Client: The target is dihydrodipicolinate synthase from Enterobacteriaceae.

Target sequence: MLTAFRGIFPPVPTIVDAQGKLDKAGMARMIDHVLENGANGMLILGSGGEFSQFSSQQRKEIAAFCLSHVDGKVPVLVGIACAGTAETIDLGHHAQEHGADGECS

Starting minibinder sequence: SLKNYTAEELIDIAEEIQKKVMAHDVSNKKEIKELISELKDLEENVEYAIRRIAKSSGDSEKGKEELEDLGNFLKSIRVQILLIEFFLN

In silico complex, binder last:
């Protein structure tokens, strides 16, 4: 309980193919690796470079896939930082709808 | 350096480091190296707290709960160090 929603959420890299699209199989293996090593939470789409690397639609697809794959096994934070307030709010609502335990910007 | 932090203080330190992790510029290798150093210091202090609590109150209900929480916390710190080092490379 003490660490479930507080402390450190390891920032999991987004695994992409040569075209910069989500590599679902690679992403699943990365998430599984993080869980197998005993992480008690994770941060998806939280690295500084990822804000400019993906469109809002890509970020929604990535978040939905990762949240579904984690399937509630640990708390998940989703990075929602954007250039615009309306877009940030939209990404936050999408993350909540898909079971995110929090968002960060 | 090792200090006599409580479990609550260690969590507070981790939350401050997490804010830096979420705000960092991945292209700034100096900043990333500083974050890794802070996380390793936190790791050492959590390990130290585990040893202290195990010796002083490891048989108590509260001590058992704190040891379980700190053990899980330690695993997450170690995973975070590994993943942040991934961004460095």
């Amino acid at each position: 309980m003490l660490t479930a929603f507080r402390g450190i959420f390891p920032p999991v890299p987004t695994i992409v193919d040569a075209q910069g699209k989500l590599d679902k199989a690679g992403m699943a293996r990365m998430i599984d690796h993080v869980l197998e090593n005993g992480a008690n939470g994770m941060l998806i789409l939280g690295s500084g470079g990822e804000f400019s690397q993906f469109s809002s639609q890509q970020r929604k697809e990535i978040a939905a896939f990762c949240l579904s794959h984690v399937d509630g096994k640990v708390p998940v934070l989703v990075g929602i930082a954007c250039a615009g307030t309306a877009e940030t709010i939209d990404l936050g609502h999408h993350a909540q709808e898909h079971g995110a335990d929090g968002e960060c910007s | 350096s090792l200090k006599n932090y409580t479990a609550e203080e260690l969590i507070d330190i981790a939350e401050e480091i997490q804010k830096k992790v979420m705000a960092h510029d991945v292209s700034n290798k100096k900043e990333i190296k500083e974050l890794i150093s802070e996380l390793k210091d936190l790791e050492e202090n959590v390990e130290y707290a585990i040893r202290r609590i195990a010796k002083s109150s490891g048989d108590s209900e509260k001590g058992k709960e704190e040891l379980e929480d700190l053990g899980n916390f330690l695993k997450s710190i170690r995973v975070q160090i590994l993943l942040i080092e991934f961004f460095l490379n």

Consultant: The structures and binding effects discussed here are all computed, and would take experiments to confirm.

Client: What does Ser76Phe do in the binder's third helix?

Consultant: It scores below the starting design, which remains our baseline. Ser76 hydrogen-bonds to the target's Asn40, including its backbone. With phenylalanine there, the binder cannot be placed reliably on the target, so there are no new contacts to read. A bulky ring with no hydroxyl probably suits this polar spot poorly.

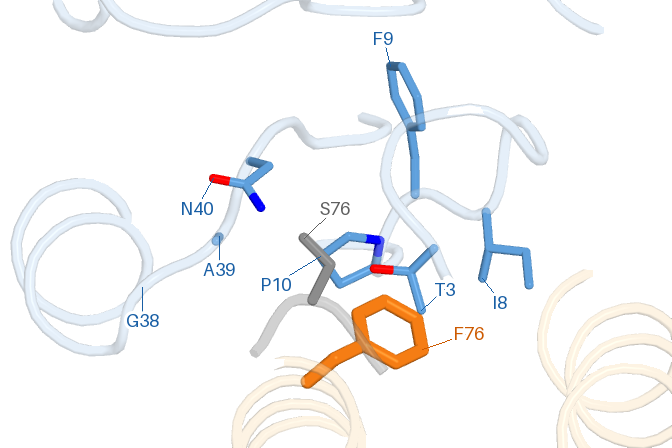
Ser76Phe, with the old side chain gray, the new one orange and target residues, including Pro10 and Asn40, blue. Throughout, dashed lines are the polar contacts of just the one model drawn; some don't hold up in repeat predictions, and the text doesn't count them.

Client: And Leu83Trp, farther along that helix?

Consultant: That replacement is computed to be strongly unfavorable. Leu83 rests in a hydrophobic patch formed by the target's Pro10, Val12 and Val34, and the tryptophan variant has no dependable bound arrangement. I infer that the patch accommodates leucine's shape but has no room for an indole ring. Leucine stays.

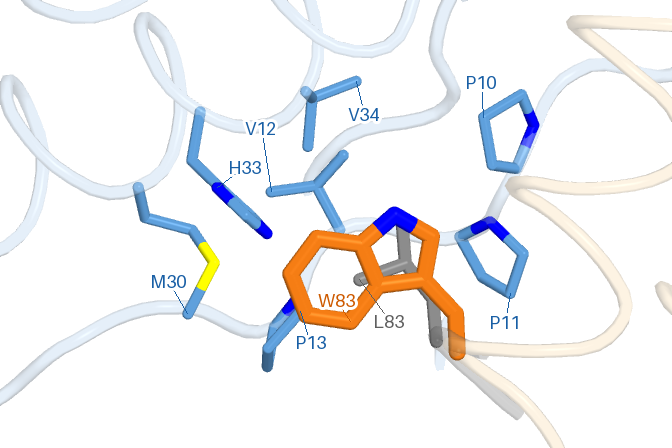
Leu83Trp beside target residues Pro10, Val12 and Val34.

Client: How does Asp69Ala fare?

Consultant: It scores about level with the baseline and is not kept. Asp69, earlier in the third helix, has no consistent partner on the target here, while alanine touches the target's Leu2. Trading the charge for a small nonpolar contact appears to count for little.

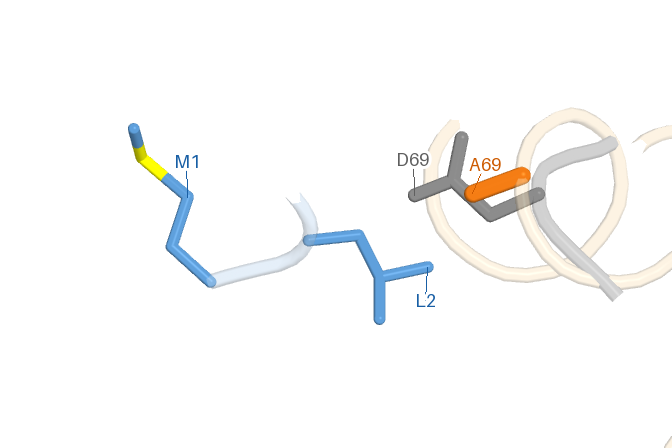
Asp69Ala with the target's Met1 and Leu2.

Client: Back at binder position 76, what about Ser76Asp?

Consultant: This variant scores above the start and becomes the baseline. Aspartate retains the hydrogen bond to the backbone of target Asn40, drops serine's other bond to that residue, and lies against both Asn40 and Pro10. Elsewhere, binder Leu82 gains contact with target His33, while binder Gln18 and Gln80 lose their packing against target Phe9 and Pro10, respectively. Aspartate may fill the site better than serine while staying compact and polar, unlike phenylalanine.

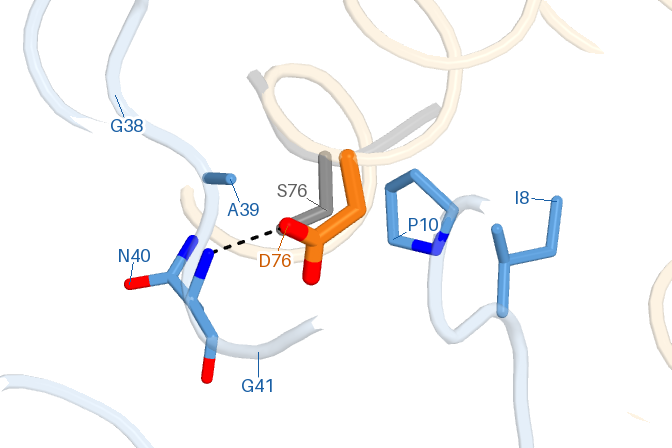
Ser76Asp near the target's Pro10, Ala39 and Asn40.

Client: What happens if that is followed by Asp76Pro?

Consultant: It scores below the new baseline, so Asp76 carries forward. Proline touches the target's Ile8 and Asn40, but the hydrogen bond to the Asn40 backbone is gone. Other contacts shift in both directions: binder Glu65 bonds to the backbone of target Met1, for example, while binder Val79 leaves target Ala39. The missing bond at Asn40 and proline's tendency to distort a helix are both plausible costs.

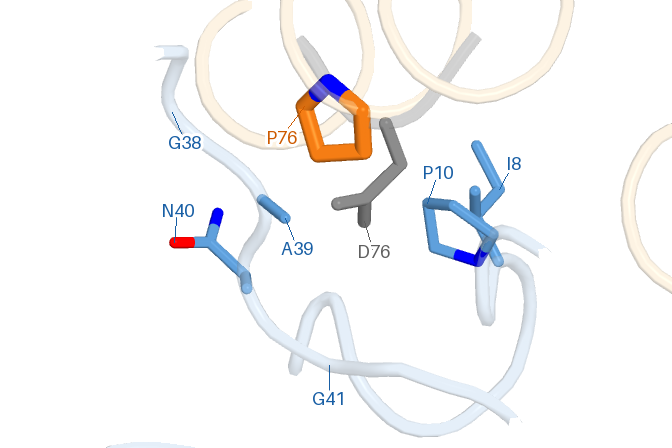
Asp76Pro with target residues Ile8, Pro10 and Asn40.

Client: What about Leu39Lys, in the binder's second helix?

Consultant: It is computed to be unfavorable and is dropped. Leu39 only grazes the target's Ile8, and lysine makes no lasting contact. Around it, binder Glu15 gains contact with that isoleucine as binder Gln80 loses it. These shifts don't clearly explain the result. A charge here might disturb the packing between the binder's own helices.

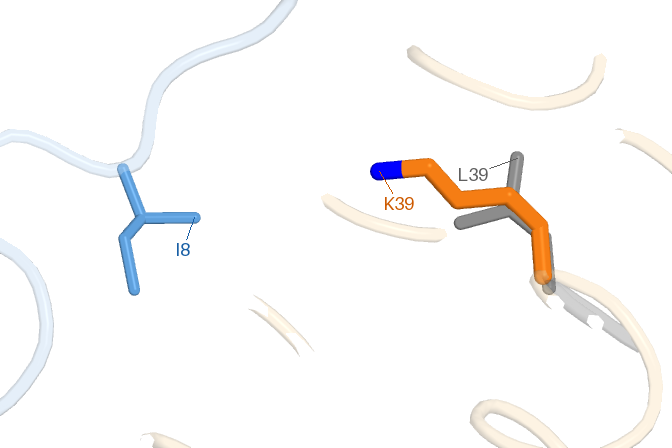
Leu39Lys and the target's Ile8.

Client: How do Asp12Glu and Gln80Lys do together?

Consultant: The pair scores far below the baseline, and neither is retained. Asp12, in the first helix, forms a salt bridge with target Arg6, while Gln80, in the third, lies against target Ile8 and Pro11. The variant yields no trustworthy model of the complex. Putting lysine's charge against nonpolar residues looks harsher than lengthening an acid, but the effects cannot be separated.

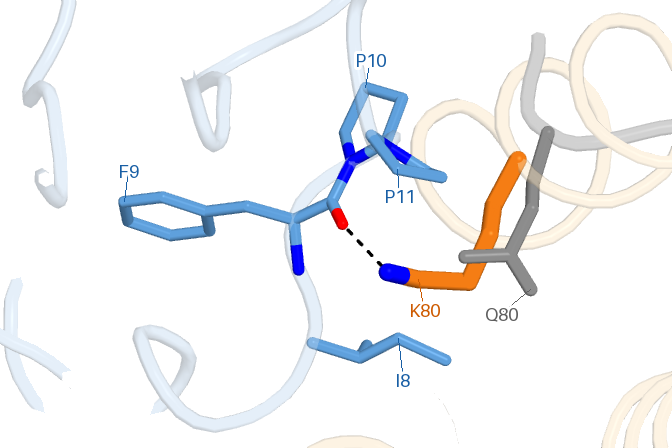
Gln80Lys beside the target's Ile8, Phe9, Pro10 and Pro11.

Client: What does Gln18Asn do in the first helix?

Consultant: It scores below the baseline, so glutamine stays. Gln18 leans on the target's Ile8 and hydrogen-bonds to the backbone of its Phe9. Asparagine has the same amide on a chain one carbon shorter, and it merely brushes target Gly7, Ile8 and Phe9, without that bond. Reach seems to be what matters.

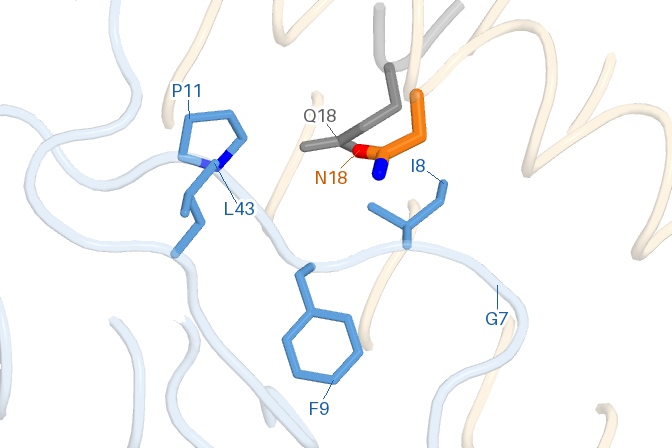
Gln18Asn with target residues Gly7, Ile8 and Phe9.

Client: And Val79Ile, in the third helix?

Consultant: This replacement is computed to be unfavorable, and we keep valine. Val79 sits against the target's Pro10, Asn37 and Ala39. Isoleucine holds those contacts and adds target Gly38, but binder Leu82 loses touch with target His33. Other contacts appear as well, so the cause is unclear. The extra bulk may change how the helix seats.

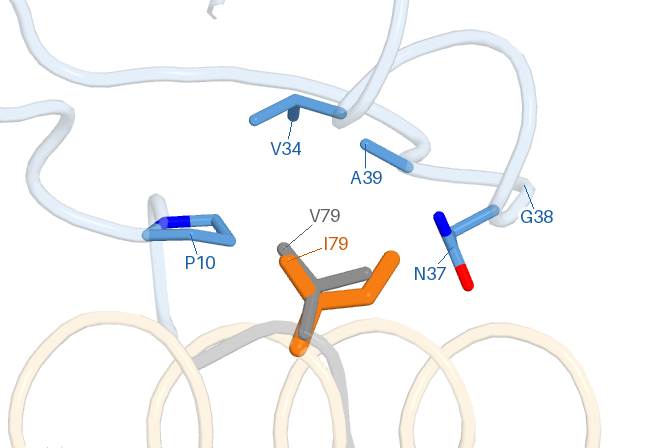
Val79Ile among the target's Pro10, Asn37, Gly38 and Ala39.

Client: What is the result for Leu83Lys?

Consultant: It scores far below the baseline. Leucine's fit against target Pro10, Val12 and Val34 gives way to a complex too uncertain to interpret. Burying a charge in that patch would probably be costly. Together with the tryptophan variant, this suggests that both size and nonpolar character matter, and Leu83 remains.

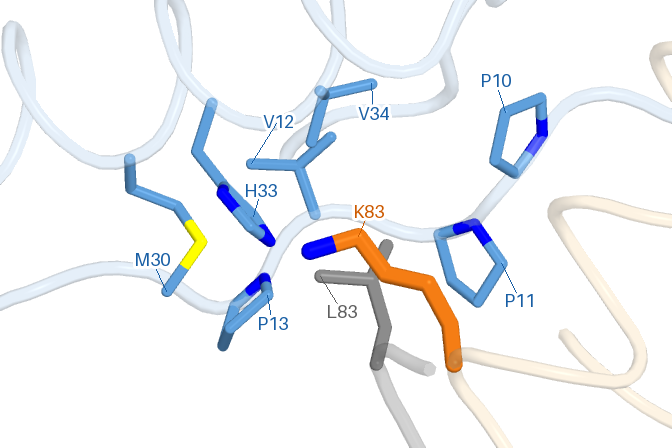
Leu83Lys facing target residues Pro10, Val12 and Val34.

Client: What about its neighbor, with Leu82Gln?

Consultant: That variant scores below the baseline and is set aside. Leu82 rests against the target's His33. Glutamine preserves the contact and adds a hydrogen bond to the histidine, and the binder gains some packing along target Phe9 to Pro11. The contacts don't account for the decline, a reminder that an added hydrogen bond need not improve a design.

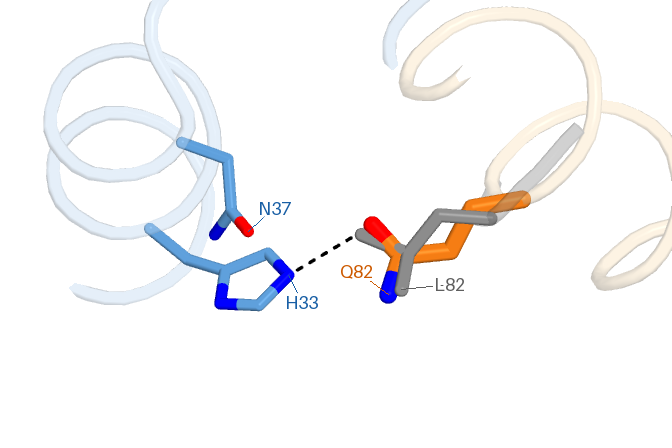
Leu82Gln with the target's His33 and Asn37.

Client: How does Gln80Ser compare?

Consultant: It is computed to be favorable, and Ser80 joins Asp76 in the baseline. Glutamine presses against target Ile8 and Pro11, whereas serine only skims the stretch from Ile8 to Pro11. New contacts form elsewhere: binder Ala14 meets target Gly7, binder Phe73 meets target Ile8, and the binder's loop residue His24 makes a backbone-to-backbone hydrogen bond with target Gly48. My reading is that a smaller side chain lets the surrounding surfaces settle together.

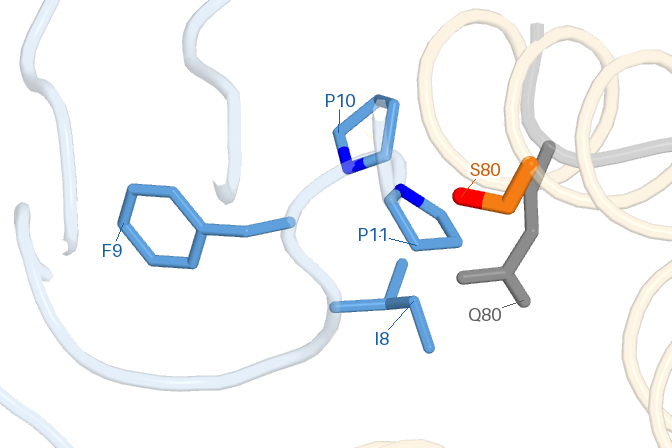
Gln80Ser alongside target residues Ile8 through Pro11.

Client: What does Asp69Leu do on that baseline?

Consultant: It is computed to be roughly neutral, so Asp69 stays. The aspartate now touches the target's Met1, while leucine finds no regular partner. As with alanine, gaining or losing contact at the start of the target chain seems to matter little.

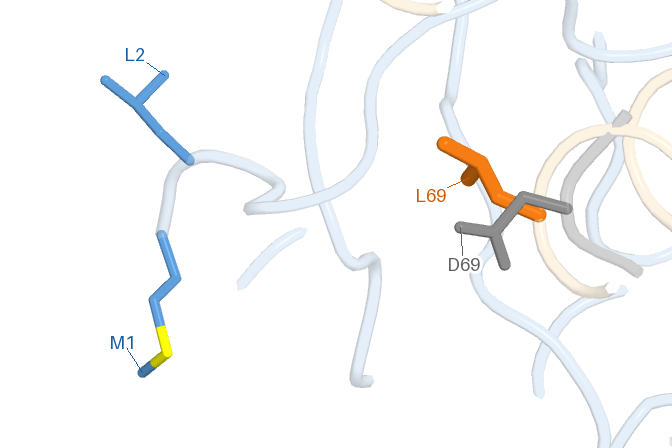
Asp69Leu near target residues Met1 and Leu2.

Client: And Glu66Trp?

Consultant: It scores about the same as the baseline and is not adopted. Neither side chain engages the target consistently from this early part of the third helix. The bond between binder His24 and target Gly48 disappears without evident cost, which suggests it is not essential.

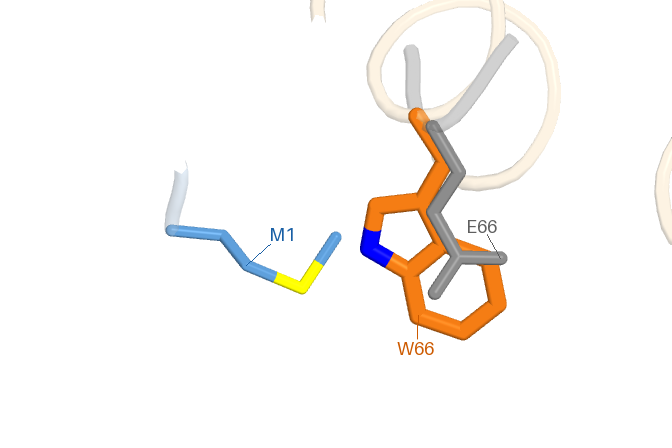
Glu66Trp with the target's Met1.

Client: What about combining Ile77Val and Val79Tyr?

Consultant: The combination is computed to be strongly unfavorable, and both are discarded. At binder position 77, either residue only brushes target Ile8. Tyr79 keeps valine's contacts with target Pro10 and Asn37, reaches Val34 and hydrogen-bonds to His33. Among other shifts, binder Leu83 loses target Val34 and binder Phe73 loses target Ile8. Tyrosine may be crowding out Leu83, which would agree with the Val79Ile result, but no variant isolates either of these replacements.

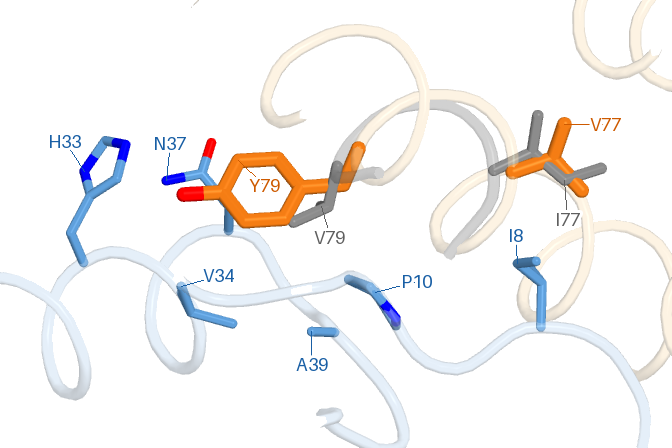
Val79Tyr and Ile77Val with target residues Ile8, Pro10, His33, Val34 and Asn37.

Client: How about Ala14Gly together with Leu82Glu?

Consultant: This pair scores above the baseline, and both carry forward. In the first helix, Ala14 rests on target Gly7, while glycine makes only glancing contact with Gly7 and Ile8. Leu82 has no stable partner in the outgoing baseline, but Glu82 lies against target His33 and hydrogen-bonds to it. Binder Asp76 gains a further bond to target Asn40, and binder Lys75 and Val79 meet target Gly38 and Val34, respectively, although binder Met22 loses target Leu43.

Glycine might allow a closer approach, and a carboxylate might suit histidine better than an amide does. Since Leu82Gln also bonds to His33 yet scores lower, the bond alone is no explanation, and neither replacement can take sole credit.

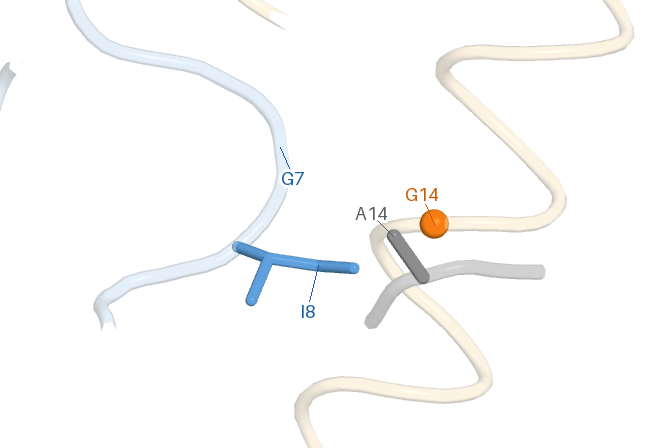
Ala14Gly opposite the target's Gly7 and Ile8.

Client: What does Ile77Phe do by itself?

Consultant: It scores below the updated baseline, so isoleucine remains. Ile77 hardly reaches the target's Ile8, and phenylalanine makes fuller contact with it. That gain doesn't explain the outcome. Perhaps the ring fits poorly among the binder's own side chains.

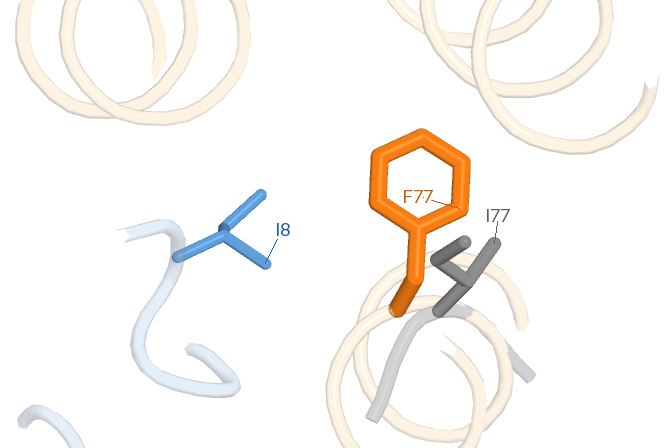
Ile77Phe next to target residue Ile8.

Client: How does Leu39Lys fare on the present baseline?

Consultant: It is again computed to be unfavorable, and leucine is kept. Leu39 grazes target Ile8, and lysine grazes both Ile8 and Pro11. A penalty in two backgrounds, with so little direct contact, suggests that this leucine supports the binder's fold.

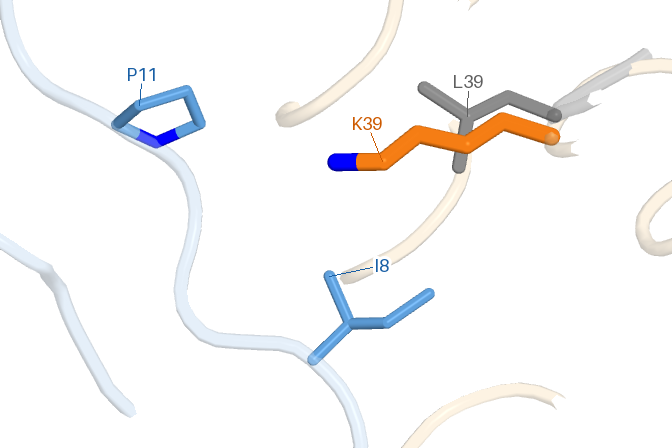
Leu39Lys with target residues Ile8 and Pro11.

Client: And Leu42Phe paired with Phe86Lys?

Consultant: That variant scores below the baseline, and neither replacement is taken up. In the second helix, Phe42 makes fuller contact with target Ile8 than leucine does. In the third, Phe86 covers target Pro13 and Met30, whereas lysine retains only Met30. Losing aromatic cover over the proline is a plausible cost, though added bulk at position 42 could also contribute.

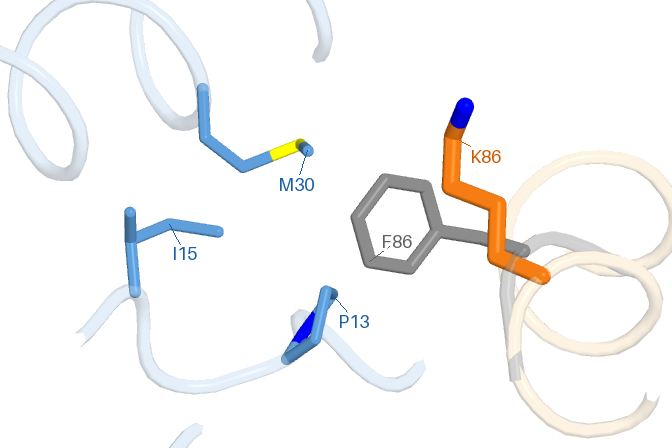
Phe86Lys near the target's Pro13, Ile15 and Met30.

Client: Which design comes out best overall?

Consultant: The one carrying Ala14Gly, Ser76Asp, Gln80Ser and Leu82Glu. It scores far above the start, and its interface is predicted with confidence.

Final sequence: SLKNYTAEELIDIGEEIQKKVMAHDVSNKKEIKELISELKDLEENVEYAIRRIAKSSGDSEKGKEELEDLGNFLKDIRVSIELIEFFLN

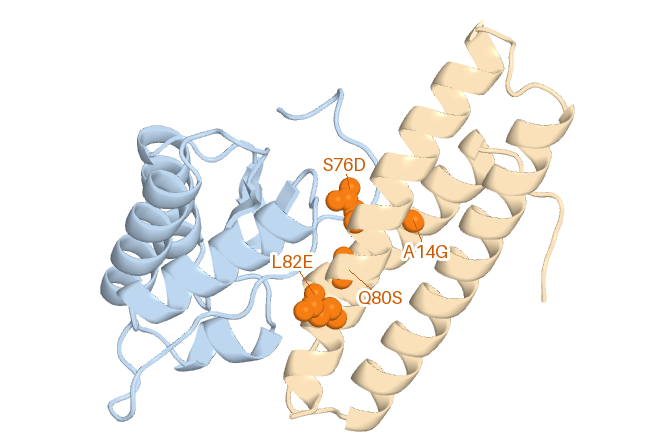
The whole final complex, with the target pale blue, the binder pale orange and the side chains that differ from the start as orange spheres.

Client: So what does this target want from a binder?

Consultant: The predictions favor well-fitted nonpolar side chains over the target's loop from Pro10 to Pro13 and its nearby Met30 and Val34. The binder's third helix supplies Val79, Leu83, Ile84, Phe86 and Phe87. Leucine is strongly preferred to tryptophan or lysine at 83, valine to isoleucine at 79, and a small serine to glutamine at 80.

Around that patch, they favor polar groups with suitable reach: binder Asp76 at target Asn40, and binder Gln18 at the backbone of target Phe9. The binder's Glu8, Asp12 and Glu15 form modelled salt bridges with target Arg6, though none is varied alone. Binder Glu82, at target His33, and binder Gly14 are supported only as a pair.

The predictions argue against phenylalanine or proline at binder position 76, a shorter amide at 18, lysine at 39 and phenylalanine at 77, while the replacements at 66 and 69 make little difference. Several variants add contacts and still score lower, so fit appears to count for more than extra bulk.